Mutating a minibinder against a MarR family transcriptional regulator

Our target is a MarR family transcriptional regulator: MKITPVHFEILSRVSALGPYDVVQSSKHLHIPKETVNFAISDLADAGLVNAVKSRSGDGTWIATEITSKGHHYLKDHEQ

We start from this 90-residue minibinder: SLFSKFKKYGYSEKTQRKHLSIMLDYLAEMIANDDEKAEEFLEHFAKAVEEGEVDAKFVRERLEEMKKYADPEAVDFLLKRLEEAEKKNQ

Modelled complex:
Amino acid sequence: MKITPVHFEILSRVSALGPYDVVQSSKHLHIPKETVNFAISDLADAGLVNAVKSRSGDGTWIATEITSKGHHYLKDHEQ
Amino acid sequence: SLFSKFKKYGYSEKTQRKHLSIMLDYLAEMIANDDEKAEEFLEHFAKAVEEGEVDAKFVRERLEEMKKYADPEAVDFLLKRLEEAEKKNQ
């Protein structure tokens, strides 16, 4: 997976705050909710975060925590 | 602790400041929404300052900036809590 600035920002926010709210993050980042949701899914597929499906059943992801691999990625790829 | 990852993974000062900025933006949002949990969230920063885990100067400077767009009385209250934590670290 190629990490974009959007992925990096979301990964940083999951690391800092824990469980990541797609709605709040979309507002903060000024990006569509769908873009945030895809980025969380991508990060989970790459093993950088743990994520679960929202209990609402609307197909959104909740990033629950950053993984060890995610922490190393943040360290290695910061500007 | 929210901050233990800084040492555990050897985060650079820049990465630590990114995390702190994100957390403080969240604190500002809690203050703007009159969320009672703002004080509880700040206690994590105060403890980290007491233990020397975070740069107290950076946190204080960001709180001062926060007064431009958050309730200055609430921010000043939090600044006093942070000052008390710094004294205990001495």

All the structures and binding effects we discuss are predicted by computation, and none is measured.

1. We begin with K5F+H19L, which is predicted to weaken affinity for the target. In the binder's first helix, Lys5 hydrogen-bonds to the backbone of target Ser15 and rests against target His71; phenylalanine keeps only the latter contact. In the second helix, binder His19 also hydrogen-bonds to Ser15, whereas leucine just lies against target Ser12 and Ala16. Losing both bonds to Ser15 may be the cost, though we cannot separate the mutations. The starting design remains the running best.

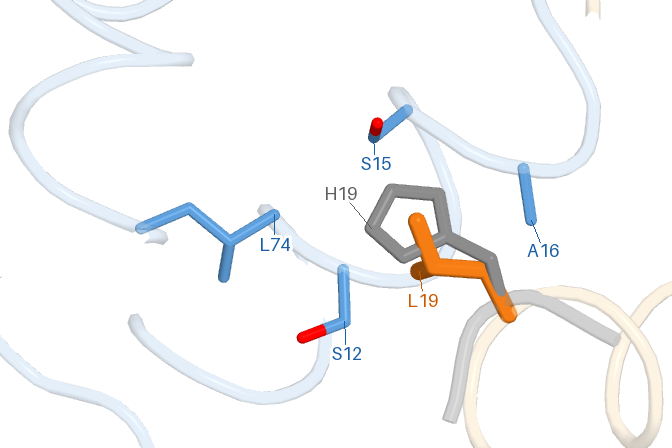
H19L is shown with the old side chain in gray, the new one in orange, and target Ser12, Ser15, Ala16 and Leu74 in blue. These views use one predicted model apiece and draw its polar contacts as dashes; the text goes by what most predictions agree on, which may be fewer bonds.

2. Versus the running best, the Y9R variant is probably the weaker binder. Binder Tyr9, in the first helix, hydrogen-bonds to target Ser68 and lies against His71 and His72. Arginine reaches only His71, and binder Lys5 loses its contacts too. A flat ring seems to suit this histidine patch better than a flexible, charged chain, and the tyrosine stays.

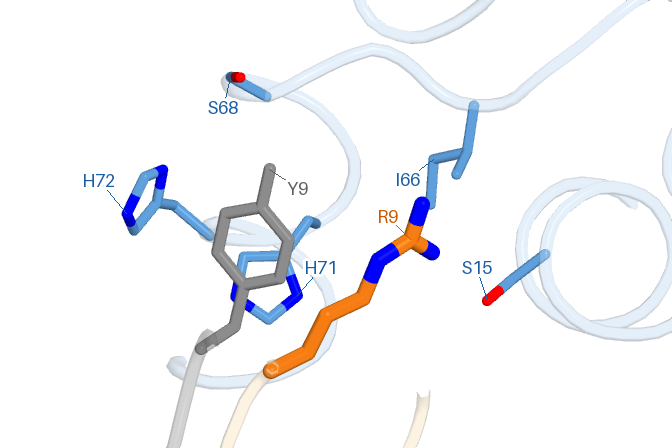
Here is Y9R near target Ser68, His71 and His72.

3. The K5P+D25E variant's affinity for the target is estimated to be higher than that of the running best. Binder Pro5 still touches target His71 but gives up the bond to Ser15, while binder position 25, in the second helix, has no lasting contact before or after. The gains appear elsewhere: binder Tyr26 hydrogen-bonds to the backbone of target Tyr20 and meets His28, and binder Phe41 meets target Leu17. Perhaps the helices settle more snugly, but either mutation could be responsible. We carry both forward.

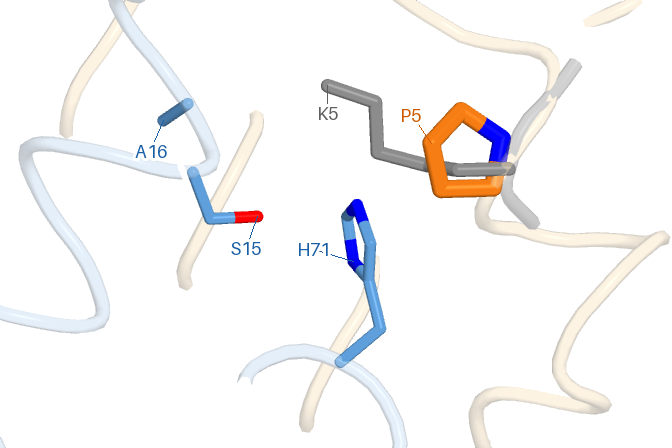
K5P appears alongside target Ser15, Ala16 and His71.

4. The likely effect of K18E is that binding gets weaker. From the second helix, binder Lys18 forms a salt bridge with target Glu9 and lies along target Phe8 and Ser12. Glutamate holds none of these contacts, as we might expect when one negative charge faces another. New hydrogen bonds elsewhere, to target Lys75 and Tyr20, apparently do not compensate, so we keep the lysine.

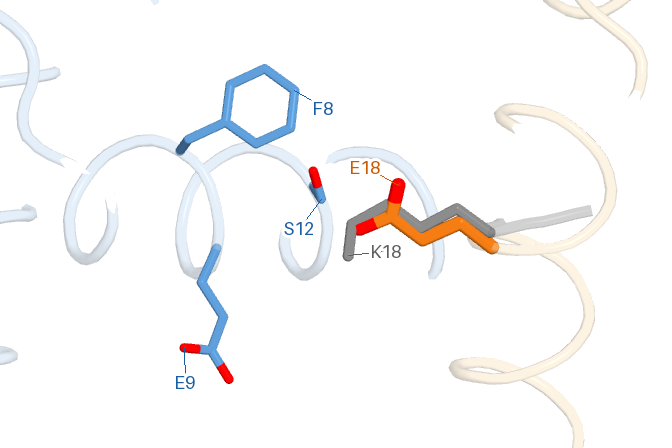
This view places K18E beside target Phe8, Glu9 and Ser12.

5. Next is Y11M, which is predicted to weaken affinity sharply. Binder Tyr11 sits in the loop between the first two helices, hydrogen-bonding to target His71 and pressing against Leu74 and Lys75. Methionine touches only His71. Farther off, binder Tyr26 leaves target His28 and binder Phe41 leaves target Leu17. The damage could come from losing the ring, the hydroxyl or both; this step alone cannot tell us. The mutation is dropped.

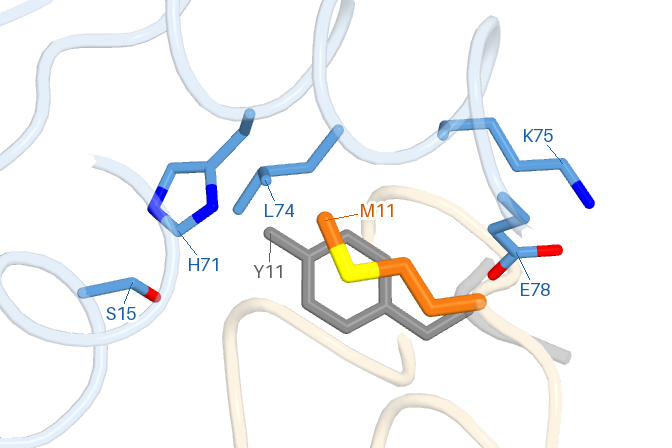
We see Y11M among target His71, Leu74, Lys75 and Glu78.

6. Against the running best, L2V+Y9M is expected to be much the weaker binder. Near the binder's N terminus, Leu2 touches target Tyr20, and the shorter valine has no stable partner. At binder position 9, methionine keeps target His71 but loses His72. Binder Pro5 and Tyr26 shed contacts as well. Thinner packing at two separate patches plausibly outweighs a new salt bridge from binder Glu25 to target Arg13. Neither mutation is kept.

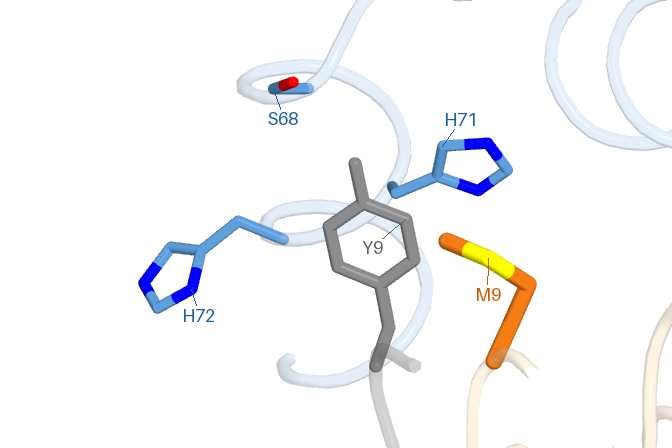
Y9M is drawn with target Ser68, His71 and His72.

7. For K37A+F41A, the estimated affinity is far lower than that of the running best. Both residues belong to the binder's third helix, where Lys37 leans on target Tyr20 and Phe41 covers target Leu17 and Tyr20. Neither alanine maintains any contact, and binder Lys18 and Ile22 also come away from target Ser12. The hydrophobic patch appears to need larger side chains over it, although we cannot apportion the loss. The running best stands.

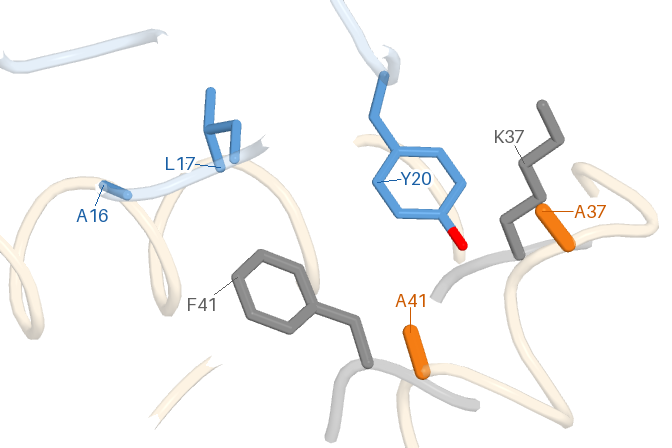
K37A+F41A is shown facing target Ala16, Leu17 and Tyr20.

8. With K18L, the modelled effect is that binding gets weaker. Leucine at binder position 18 preserves contact with target Phe8, but loses target Ser12 and cannot form the salt bridge to Glu9. The binder also gives up a backbone hydrogen bond to target Glu78. Taken with step 4, this suggests that the positive charge is useful in itself, and that a greasy side chain is no substitute. Lys18 stays.

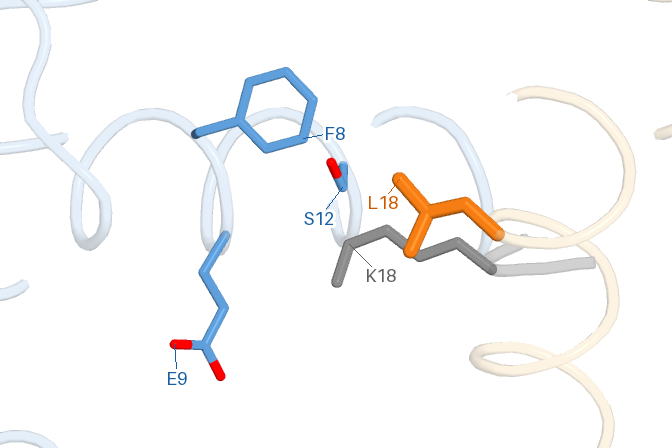
Here K18L sits by target Phe8, Glu9 and Ser12.

9. Now take Y9D+K18R, which greatly weakens predicted affinity. Binder Asp9 has no settled contact where tyrosine lies against target His71 and His72, and binder Pro5 and Tyr26 lose contacts too. Binder Arg18, meanwhile, retains target Phe8 and the Glu9 salt bridge, and hydrogen-bonds to target Ser12. That makes the missing ring the likelier cause, but arginine is never tested alone. We keep neither.

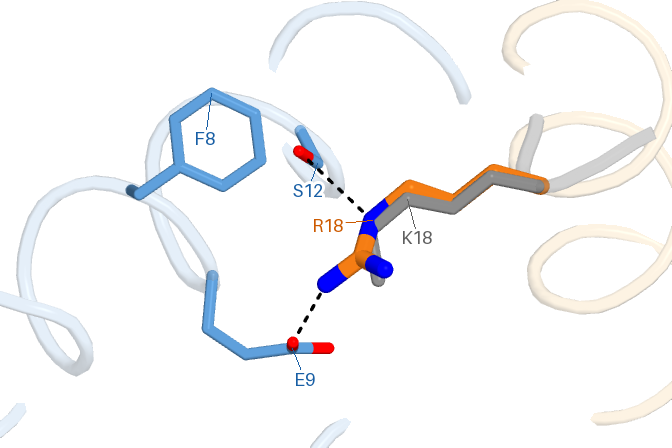
Target Phe8, Glu9 and Ser12 are drawn around K18R.

10. Compared with the running best, H19N+H44L is predicted to be a far weaker binder. Binder Asn19 keeps the hydrogen bond to target Ser15 and the contact with Ala16, but no longer fits against Ser15 as histidine does. In the third helix, binder Leu44 sits against target Tyr20, which His44 only grazes. Binder Tyr11 gains a bond to Ser15 while leaving target Lys75. These modest changes do not readily explain so large a drop, and the pair is set aside.

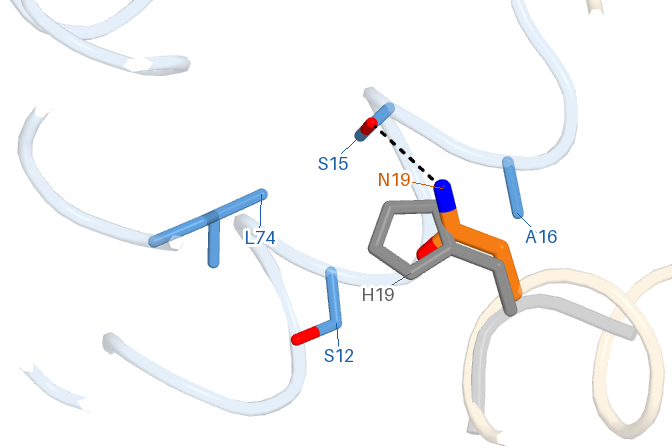
H19N appears with target Ser12, Ser15, Ala16 and Leu74.

11. The affinity of Y9R+Y26F is estimated to fall below that of the running best. Binder Arg9 again holds target His71 without His72. In the second helix, binder Phe26 stays on target Leu17 and Tyr20 but, lacking a hydroxyl, loses the bond to the Tyr20 backbone; it also trades target Asp21 and His28 for Ser25. The whole binder shifts on the target. Since Y9R is unfavorable alone in step 2, we cannot say what Y26F contributes. Both tyrosines remain.

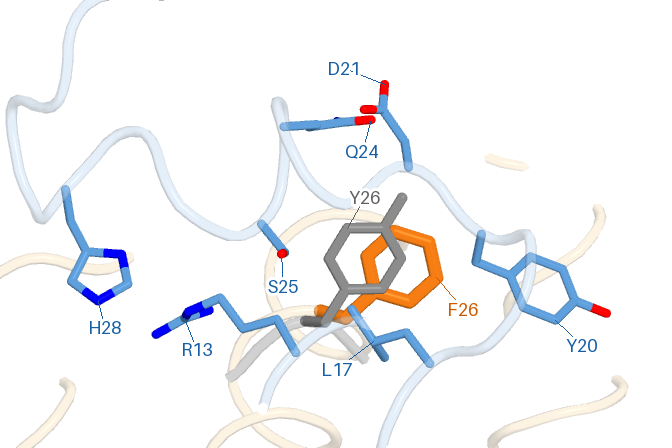
This is Y26F among target Leu17, Tyr20, Asp21, Ser25 and His28.

12. The expected effect of Y11F is that binding gets stronger. Binder Phe11 gives up the hydrogen bond to target His71 but stays against Leu74 and Lys75. Next door, the backbone of binder Gly10 gains a hydrogen bond to Lys75, while binder Lys14 loses one to target Gln79. Set beside the methionine of step 5, this suggests that the ring is what matters, and that the loop may sit better without the hydroxyl. Y11F joins the running best.

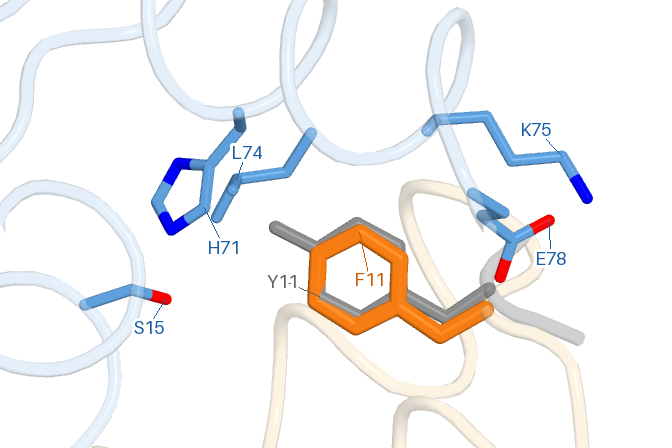
Y11F is seen beside target His71, Leu74, Lys75 and Glu78.

13. We come to S12K+H44L, which is computed to weaken affinity. The binder's loop residue Ser12 hydrogen-bonds to target Glu78 through both backbone and side chain; lysine touches Glu78 but keeps only the backbone bond, with no salt bridge. Binder His44, which now hydrogen-bonds to target Tyr20, becomes a leucine that merely touches it. Binder His19 also loses hold of target Ser15. The lost hydrogen bonds together may account for the result, and we discard both mutations.

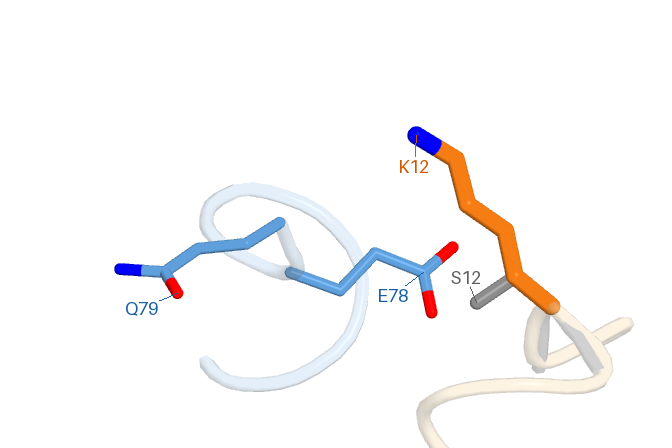
S12K is pictured with target Glu78 and Gln79.

14. Versus the running best, G10I is predicted to be by far the weaker binder. Binder Gly10 lies in the loop, with its backbone hydrogen-bonded to target Lys75. With isoleucine there, the binder cannot be placed reliably on the target, so we have no new contacts to read. Glycine allows backbone angles that a branched residue resists, and this turn may depend on them. We retain the glycine.

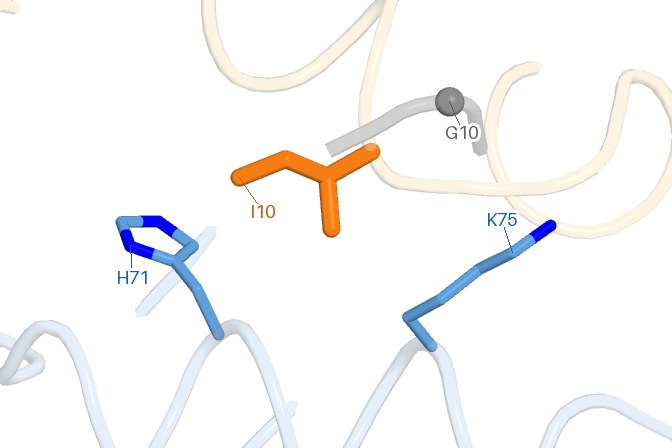
The G10I variant is laid onto the earlier design's pose, near target His71 and Lys75.

15. The P5L+K14R variant's affinity is estimated to be far below that of the running best. Beforehand, binder Pro5 rests on target His71, and binder Lys14, early in the second helix, just brushes target Gln79. Afterward, the arrangement of the complex is too uncertain to interpret. The contacts therefore offer no explanation, and we cannot single out either mutation. The running best is unchanged.

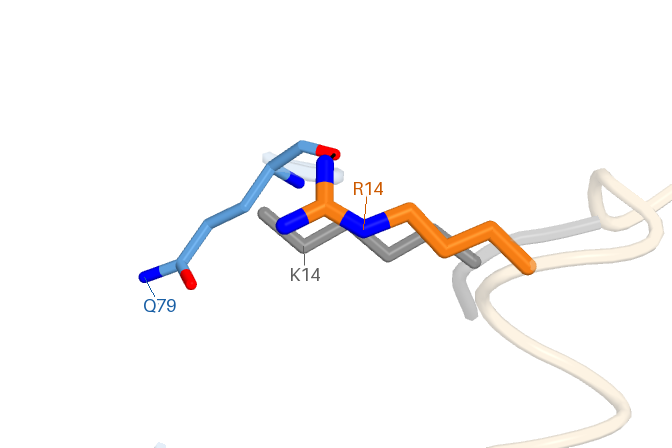
Here is K14R next to target Gln79.

16. With L2F+F6L, binding is expected to get much weaker. Binder Leu2 nestles against target Leu17 and Tyr20, whereas phenylalanine only skims Ala16 and Leu17. Binder position 6, in the first helix, has no persistent target contact either way. Binder Gly10 loses its bond to target Lys75, and binder Tyr26 loses its grip on Tyr20. A poor fit at position 2, altered packing within the binder at position 6, or both could be at work. Neither is carried forward.

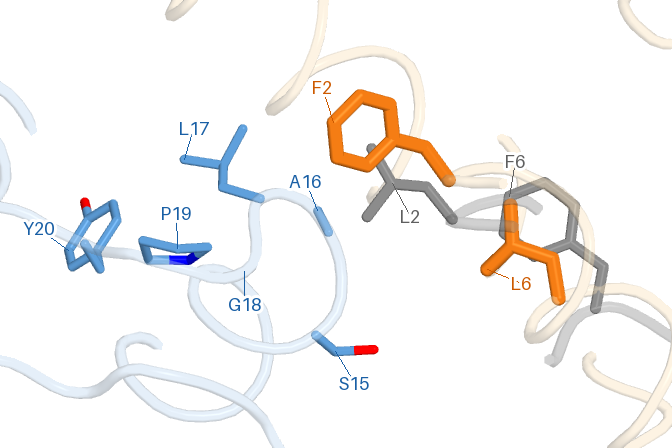
L2F+F6L is shown along the target stretch from Ser15 to Tyr20.

17. As for F41M, it is predicted to leave affinity about as it is. Binder Phe41 contacts target Leu17 and Tyr20, while methionine keeps only Tyr20. A sizable hydrophobic side chain seems sufficient here, perhaps because other binder residues also cover Leu17. With no clear gain, Phe41 stays.

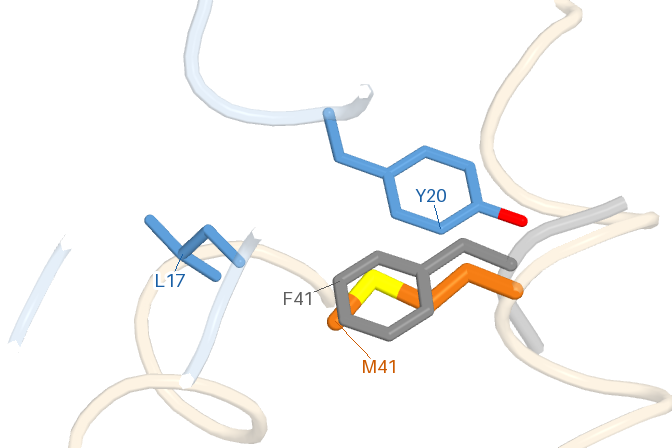
F41M appears beside target Leu17 and Tyr20.

The best design overall is thus the one from step 12, carrying K5P+D25E+Y11F. It is predicted to bind far better than the starting design, and its interface is modelled with confidence.

Its sequence is: SLFSPFKKYGFSEKTQRKHLSIMLEYLAEMIANDDEKAEEFLEHFAKAVEEGEVDAKFVRERLEEMKKYADPEAVDFLLKRLEEAEKKNQ

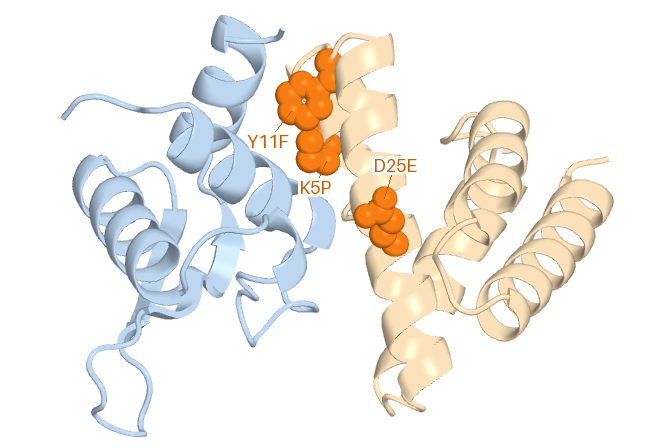
The whole final complex has the target in pale blue, the binder in pale orange, and the side chains that differ from the start as orange spheres.

So what does this target want? Around target His71, His72, Leu74 and Lys75, the predictions favor aromatic rings from the binder: tyrosine at 9 and phenylalanine at 11, with glycine between them. They also favor a binder with Pro5 and Glu25, though that evidence comes only as a pair. Target Glu78 takes hydrogen bonds from the small hydroxyl-bearing binder residues Ser12 and Thr15.

Along the binder's second helix, the predictions favor a positive charge at 18 for target Glu9, and histidine at 19 for target Ser15. Binder Ile22 and Met23 cover target Ala16, and binder Glu29 pairs with target Lys27 and His28, although these positions, like Thr15, go untested. Target Leu17 and Tyr20 draw hydrophobic cover from binder Leu2, Tyr26 and either phenylalanine or methionine at 41, with binder His44 adding a hydrogen bond to Tyr20.

On the binder, the single mutations advise against arginine at 9, isoleucine at 10, methionine at 11, and removing or reversing the charge at 18. The paired mutations caution, less specifically, against trimming the third helix's contacts to alanine or trading hydrogen-bonding side chains for ones that only pack.